How does a protein grip a surface where acidic side chains lie among aromatic rings, aliphatic groups and loop backbone? Covering the oily parts releases water, but any charge buried along with them needs a partner. That is the problem posed by our target, a cupin domain-containing protein from an unclassified Arenimonas, and our binder is a nanobody of 126 residues. All structures here are modeled, so read every effect on binding as a prediction, not a measurement.

The target, possibly one domain of the full protein: MSRLRRLDYASTPHEPYEVAPEKMRAGSPKQILSNHFSNAAGNFHSGFWEAEPGIWQVNYTEFEYCEILQGVIVMTEDGGEAQTVRAGDRFTLEPGYRGTWEVREYARKVYVIYEP

The starting nanobody: QVQLVESGGGLVQAGGSLRLSCAVSGRSVSSYAMGWFRQAPGKEREFVATIRSYLDAALYADSVKGRFTISRDTAKNMVFLQMNSLKIEDTALYYCAVGRRSLLSGPSRPEAYDYWGQGTQVTVSS

A model of the two together, with the target as the first chain:
């Protein structure tokens, strides 16, 4: 069995989901998780995320590496400055991150998630 | 030791509302996927709703979308199922369950959940 797993959007199952209503701030954006791989322990994942325009609150208990493939997202951490990310931008998020995300243009990203 | 205790079930008229609660110990509801399932007599256990730690991503069975809402209170370590516009078909024993971590894959499958409550009965009358 190969231990190399290609990350391919088209072949990954696409799961539409809803953000909890109490976290929504504006719009009713459709959001999709396209999870590619999860290890047996369930604490390491890779896949794709995408969303239509909207504004909602996020709270992280995970580490996440993100690479933006498409779109424009304005990320405002609680107590911090707004930062805009676009295609080609790469960043990490750490447990305890809290903020508000505004998707201004349909966005898609690759993620790698580790849950300590 | 992981324990889940459901409450809030009962008899309600069609069109009415109920709020189910699940008190969880031994696992943080903020770090693990939490789900609700139901089982009517003579039927298989059916997925109702789940909420995952990642992005607070909620998923609902088609039969309950728009009527039921899953939520959690992380300070009290509780999970809730708000059930509105109840139908006779919603009559079942409702189970709260804890999944492995965030369950980014397969959150609607009962096999993904390691710990289960004893259930609370919801009966919808005409």
């Amino acid at each position: 069995m190969s231990r190399l797993r290609r990350l391919d959007y088209a072949s990954t199952p696409h799961e539409p989901y809803e953000v909890a209503p109490e976290k929504m701030r504006a719009g009713s954006p459709k959001q999709i998780l396209s999870n590619h791989f999860s290890n047996a322990a369930g604490n390491f994942h890779s896949g794709f995320w995408e969303a239509e325009p909207g504004i909602w609150q996020v709270n992280y208990t995970e580490f996440e590496y993100c690479e933006i493939l498409q779109g424009v997202i304005v990320m405002t951490e609680d107590g911090g400055e707004a930062q805009t990310v676009r295609a080609g931008d790469r960043f990490t998020l750490e447990p305890g991150y809290r903020g508000t995300w505004e998707v201004r243009e349909y966005a898609r990203k690759v993620y790698v998630i580790y849950e300590p | 030791q992981v324990q889940l205790v459901e409450s809030g079930g009962g008899l309600v008229q069609a069109g009415g509302s109920l709020r189910l609660s699940c008190a969880v110990s031994g696992r943080s509801v903020s770090s693990y996927a939490m789900g609700w399932f139901r089982q009517a007599p003579g039927k298989e256990r059916e997925f109702v709703a789940t909420i995952r730690s990642y992005l607070d991503a909620a998923l609902y069975a088609d039969s309950v979308k728009g009527r039921f809402t899953i939520s959690r209170d992380t300070a009290k370590n509780m999970v809730f199922l708000q059930m509105n516009s109840l139908k006779i078909e919603d009559t079942a024993l409702y189970y709260c369950a804890v999944g492995r971590r965030s369950l980014l894959s397969g959150p609607s499958r009962p096999e993904a959940y390691d710990y289960w409550g004893q259930g609370t009965q919801v009966t919808v009358s005409s």

Numbering runs sequentially along each chain, without an antibody scheme. Of the three binding loops, CDR2 supplies most of the starting interface, with Tyr54 among the target's Leu33, Tyr60, Glu62, Glu64 and Ile113. CDR3 reaches the target's C-terminal end.

What happens if we make the swap Arg101Ile in CDR3? The mutant is inferior to the starting design by the score. Arginine lies against the target's Gly42 and Glu115 and hydrogen bonds to the backbone of Pro116. Isoleucine, with no side-chain donor, keeps only the Glu115 contact, and the binder's Leu104 leaves target Asn35. The position probably benefits from reach and a polar tip.

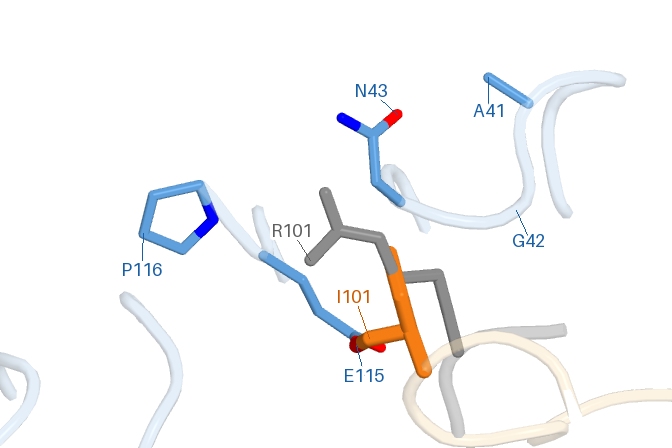
Arg101Ile, with the old side chain in gray, the new one in orange, and target Gly42, Glu115 and Pro116 in blue. In every panel, a dashed line is a polar contact in that particular model; the description keeps to bonds found in a majority of the models.

How does Ser102Asp, one position along, fare? It is superior by the score and becomes the running best. Serine's hydrogen bond to target Glu115 gives way to a backbone-to-backbone bond with target Gly42. The binder's Arg101 also leaves Glu115, but its Ser31 now bonds there, its Ser53 bonds to target Thr61, and its Tyr54 meets target Tyr111. An acid is a surprising fit near glutamates, so the benefit may come from this wider resettling.

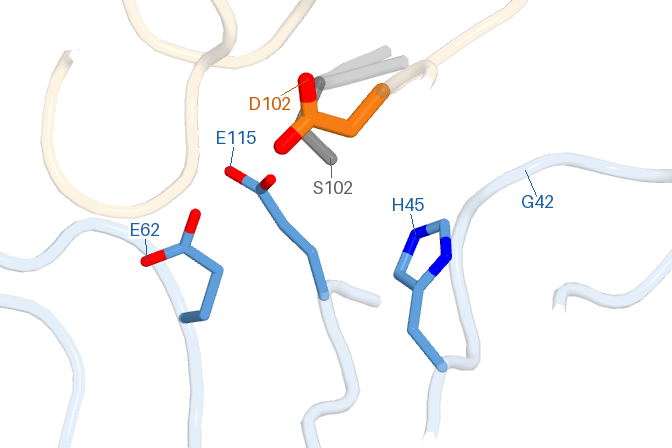
Ser102Asp with target Gly42, His45, Glu62 and Glu115.

With Asp102 carried forward, what does another CDR3 acid, Ser105Glu, do? By the score, this mutant is inferior. Serine hydrogen bonds to target Asn35, whereas glutamate only grazes Asn35, Phe37 and Ser38. The binder's Thr69 gains contact with target Pro21, but Arg101 loses target Ala41 and Asn43, and Asp102 loses its Gly42 bond. In this background, the swap seems to unsettle the loop.

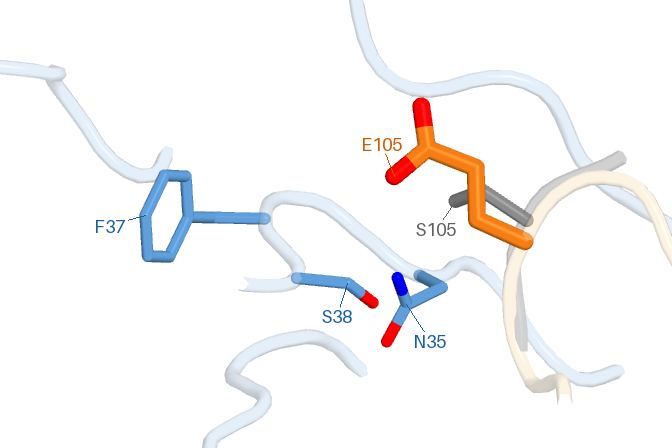
Ser105Glu beside target Asn35, Phe37 and Ser38.

What about changing CDR2 with Ser53Lys and Tyr54Ile together? The pair is far inferior by the score. In the running best, Ser53 bonds to target Thr61, while Tyr54 rests against target Leu33, Tyr111 and Ile113 and hydrogen bonds to Glu64 and Lys109. The mutant cannot be placed reliably, so its contacts are unknown. Losing the ring and hydroxyl is a plausible cause, though the lysine may contribute.

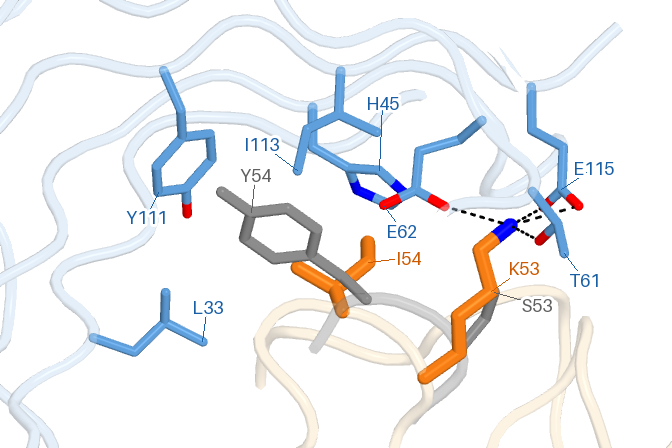
Ser53Lys and Tyr54Ile with target Leu33, Thr61, Glu62, Tyr111 and Ile113.

Suppose we put threonine in both CDR1 and CDR2, as Ser31Thr and Tyr54Thr? The score puts this mutant down as far inferior. Thr31 merely brushes target Glu115, where serine makes a hydrogen bond, and Thr54 replaces tyrosine's network with faint contact at target Glu62 and Ile113. New contacts form around target Ala20 and Lys23, but the salt bridge from binder Arg52 to target Glu15 goes. Threonine looks too short to replace tyrosine, although neither swap is tested alone.

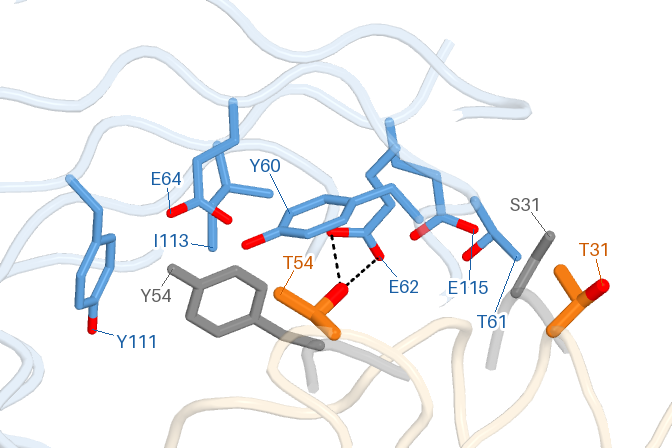
Ser31Thr and Tyr54Thr with target Glu62, Glu64, Ile113 and Glu115.

Where do Leu55Glu and Leu59Val, both in CDR2, take us? To a mutant that is far inferior by the score. Beforehand, Leu55 lightly touches the target's Tyr17, Leu33, Trp49 and Tyr60, and Leu59 leans on target Glu15. Afterward, no dependable arrangement emerges. A carboxylate would probably be poorly solvated among those rings, and valine has less reach than leucine.

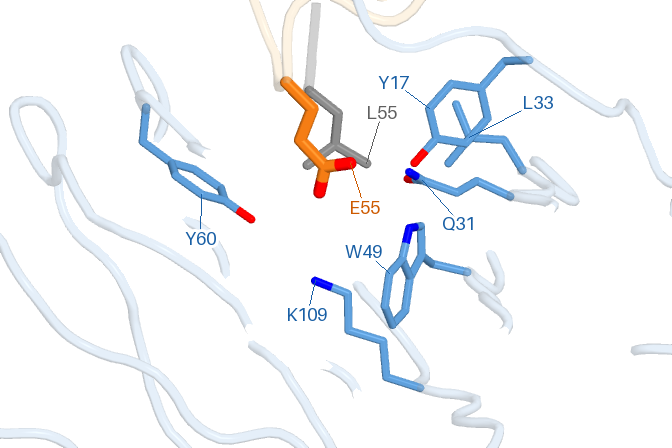
Leu55Glu laid onto the earlier design's pose, with target Tyr17, Leu33, Trp49 and Tyr60.

What would you expect of Ser30Lys in CDR1? It is inferior by the score. A backbone hydrogen bond to target Thr61 becomes simple packing, and the nanobody shifts. Its Arg52 gains target Tyr17 and Leu33, and its Leu55 gains target Tyr60, but Ser53 loses its Thr61 bond and Asp56 its salt bridge to target Lys23. The extra packing apparently fails to repay those polar losses.

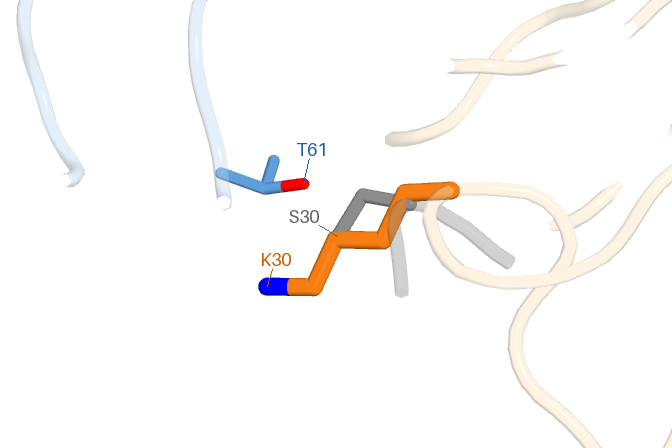
Ser30Lys next to target Thr61.

How does CDR2 respond to Asp56Gln with Ala58Phe? The result is far inferior by the score. Asp56 normally pairs with target Lys23, and Ala58 sits against target Glu18, bonded backbone to backbone. The mutant's placement is too uncertain to read. Glutamine removes the charge and phenylalanine adds rigid bulk, and either could be responsible.

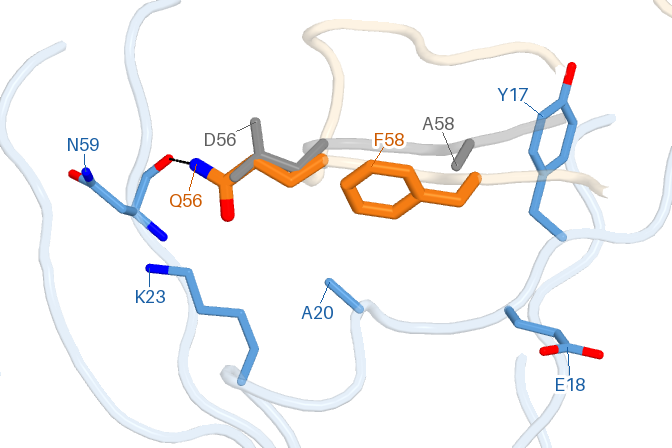
Asp56Gln and Ala58Phe with target Tyr17, Glu18, Ala20 and Lys23.

And the related side chains of Ser53Thr and Tyr54His, in the same loop? By the score they are far inferior. Threonine keeps a hydroxyl that might bond to target Thr61, and histidine keeps a ring, yet no trustworthy complex results. Perhaps histidine cannot both cover target Leu33 and Ile113 and reach Glu64 and Lys109 as tyrosine does. Threonine's added methyl could also interfere.

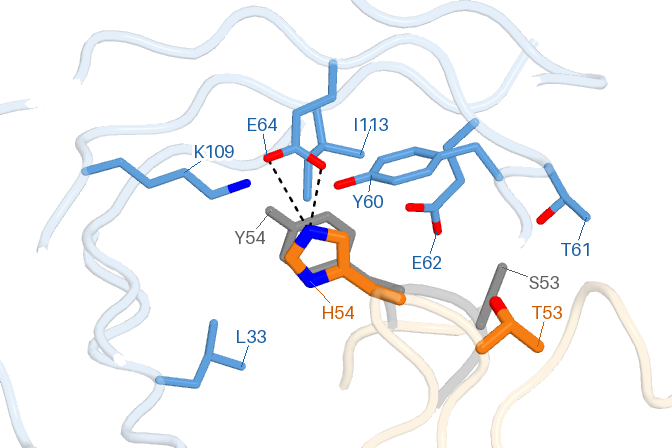
Ser53Thr and Tyr54His with target Leu33, Thr61, Glu64, Lys109 and Ile113.

What follows from Leu55Val in CDR2 plus Asp102Asn in CDR3? This mutant is far inferior by the score. Valine settles against target Tyr17 and Trp49, which leucine only skims. Asparagine trades the bond to target Gly42 for bonds to Glu62 and Glu115. Meanwhile the binder's Ser31, Ser53 and Ala58 lose their bonds to target Glu115, Thr61 and Glu18, respectively. New local contacts may therefore come at the expense of the wider network.

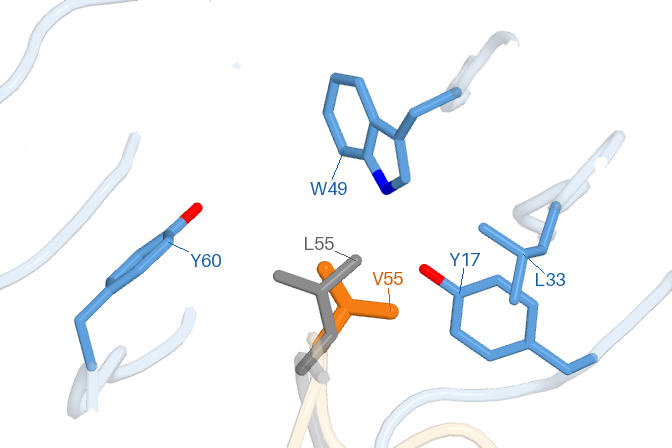
Leu55Val among target Tyr17, Leu33, Trp49 and Tyr60.

What if those positions grow instead, through Leu55Phe and Asp102Glu? The larger pair is far inferior by the score as well. Without a credible bound model, we cannot follow leucine's light contacts or aspartate's bond to target Gly42. Phenylalanine might crowd the target's rings, or glutamate might carry its charge too near the target's acids.

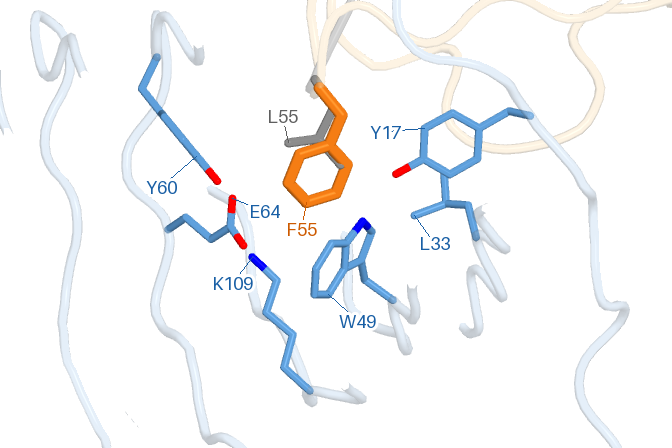
Leu55Phe with target Tyr17, Leu33, Trp49 and Tyr60.

How about Ala58Met in CDR2 combined with Ser105Glu in CDR3? This mutant is superior by the score, and both swaps enter the running best. Methionine preserves the backbone bond to target Glu18 and extends the packing to Val19 and Ala20. Glu105 rests against target Asn35 in place of serine's hydrogen bond, and binder Leu55 gains firmer contact with target Leu33. Since Ser105Glu alone is inferior, methionine is the likely source of the gain, though the two may interact.

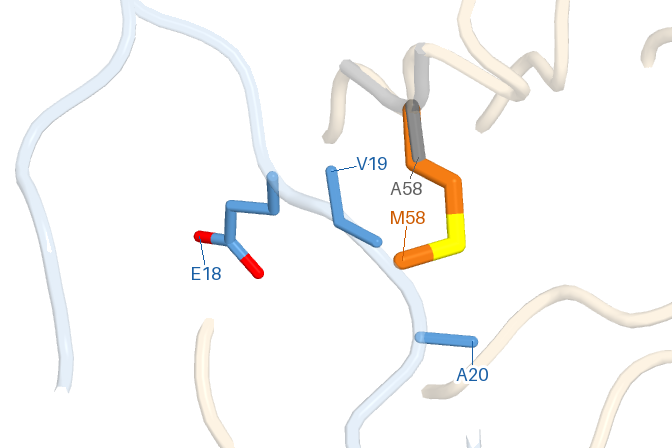
Ala58Met alongside target Glu18, Val19 and Ala20.

On this new background, what does Asp56Leu do in CDR2? It yields a mutant far inferior by the score. Aspartate forms a salt bridge with target Lys23, while the leucine version finds no convincing position on the target. The two side chains branch similarly, so this single swap suggests that the carboxylate matters, consistent with the earlier pair containing Asp56Gln.

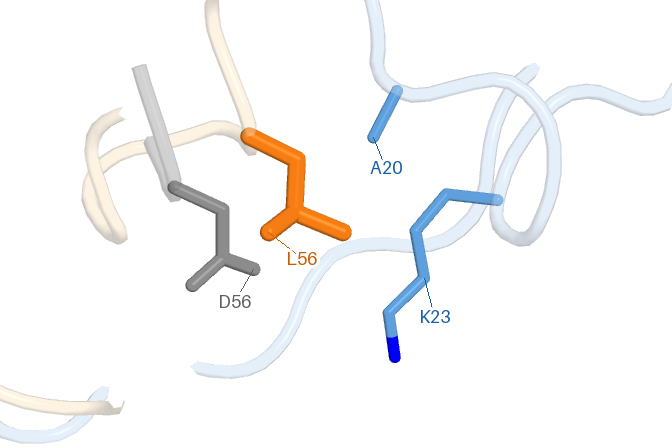
Asp56Leu near target Ala20 and Lys23.

What if we revisit the recently changed positions with Met58Leu and Glu105Lys? By the score, the combination is far inferior. Leucine keeps methionine's contacts with target Glu18, Val19 and Ala20, but lysine only glances off target Asn35, His36 and Ser38. The binder's Tyr54, Leu55 and Asp102 lose target Tyr111, Leu33 and Gly42, respectively. That casts suspicion on the charge reversal without isolating it.

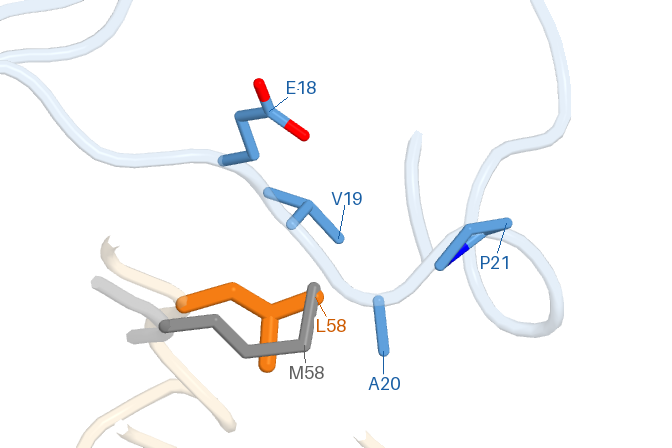
Met58Leu with target Glu18, Val19, Ala20 and Pro21.

What do you predict for Ser28Thr in CDR1 with Ser108Arg in CDR3? The mutant is superior by the score, so both swaps are carried forward. Neither position holds a steady contact with the target, before or after. Elsewhere, binder Leu59 gains target Tyr17, while Leu55 loses target Leu33 and Glu105 loses target Asn35. These contacts do not explain the improvement.

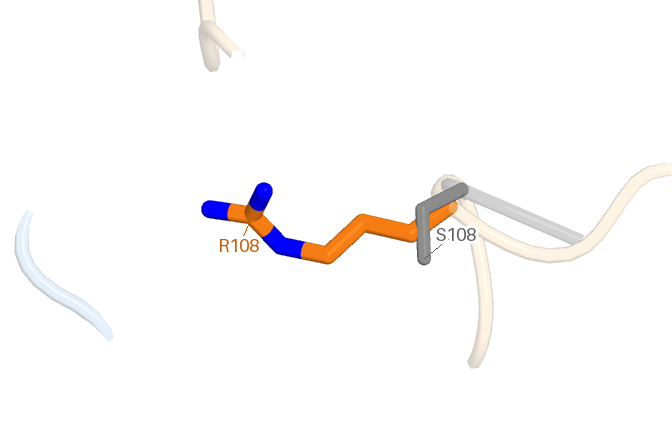
Ser108Arg, with no target residue close enough to be drawn.

How do Arg52Ile and Leu55Lys, which relocate a positive charge within CDR2, compare with the running best? They are far inferior by the score. Isoleucine gives up the salt bridge to target Glu15 and scarcely reaches Leu33. Lysine keeps leucine's contacts with target Tyr17 and Trp49 and bonds to target Tyr60, but approaches the like charge of target Lys109. Although binder Arg108 takes over Glu15, Ser31 and Ser53 lose hydrogen bonds. Repulsion and the displaced bridge may both contribute.

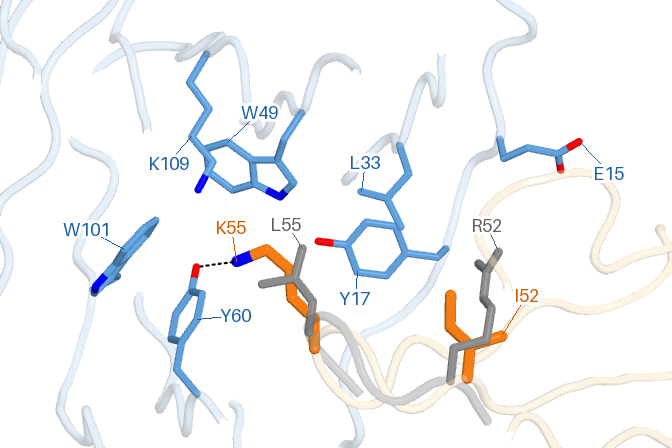
Arg52Ile and Leu55Lys with target Glu15, Tyr17, Trp49, Tyr60 and Lys109.

What does an aromatic ring do in CDR1, as Ser30Phe? The mutant is inferior by the score. Serine hardly touches target Thr61 in the running best, whereas phenylalanine lies against both Asn59 and Thr61 of the target. The contacts offer no clear reason for the decline, but together with Ser30Lys it suggests a preference for a small residue.

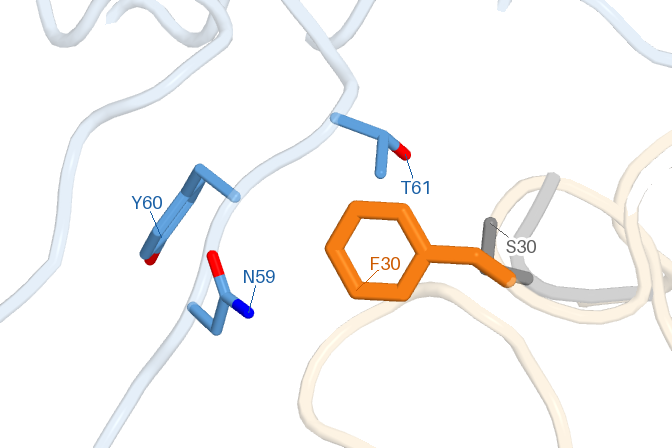
Ser30Phe beside target Asn59, Tyr60 and Thr61.

And what of Arg101Tyr with Asp102Glu in CDR3? This pair proves far inferior by the score. Arg101 runs along target Ala41, Gly42 and Asn43 and bonds to the Pro116 backbone, while Asp102 holds target Gly42 despite the nearby negative charge of target Glu62. The mutant has no well-defined binding mode. Tyrosine may fail to mimic arginine, and a longer acid may worsen the repulsion.

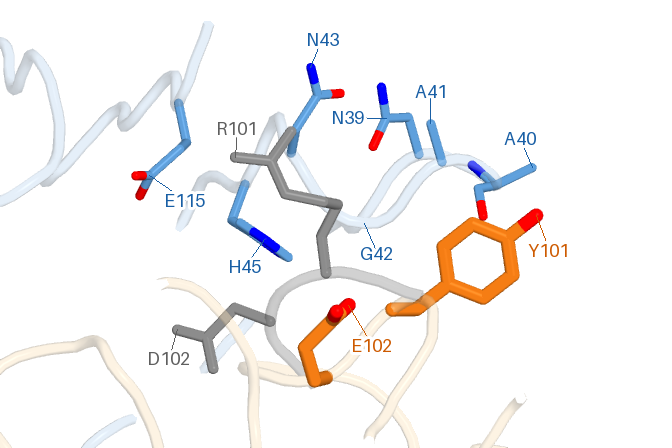
Arg101Tyr and Asp102Glu laid onto the earlier design's pose, with target Ala41, Gly42, Asn43 and Glu115.

The best design overall carries Ser28Thr, Ala58Met, Ser102Asp, Ser105Glu and Ser108Arg. It is far superior to the start by the score, and its interface is predicted with confidence.

Its sequence: QVQLVESGGGLVQAGGSLRLSCAVSGRTVSSYAMGWFRQAPGKEREFVATIRSYLDAMLYADSVKGRFTISRDTAKNMVFLQMNSLKIEDTALYYCAVGRRDLLEGPRRPEAYDYWGQGTQVTVSS

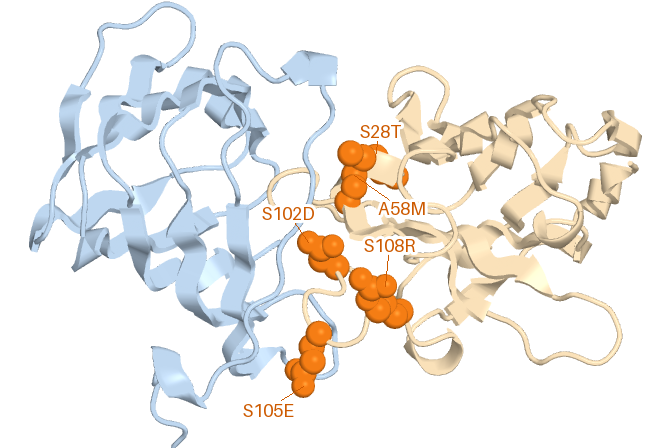
The whole final complex, with the target in pale blue, the binder in pale orange, and side chains that differ from the start as orange spheres.

So what does this target want from a binder? The predictions favor an interface centered on CDR2, with tyrosine at 54 covering target Leu33, Tyr111 and Ile113 while bonding to Glu64 and Lys109. Around it they favor aspartate at 56 for target Lys23, arginine at 52 for Glu15, leucine at 55 for Tyr17 and Trp49, and flexible methionine at 58 along Glu18 to Ala20. Small serines at 31 and 53 supply hydrogen bonds. Of these preferences, only Asp56 is tested by a lone swap.

In CDR3, the predictions favor arginine at 101 and aspartate at 102, both engaging target backbone, with Leu104 against target Asn35, His45 and Tyr111. They disfavor bulk at 30, a hydrophobic residue at 56, and the tested pairs that remove Tyr54 or put a charge at 55. Added packing is favored when the existing hydrogen bonds and salt bridges largely survive, and even then it does not guarantee stronger predicted binding.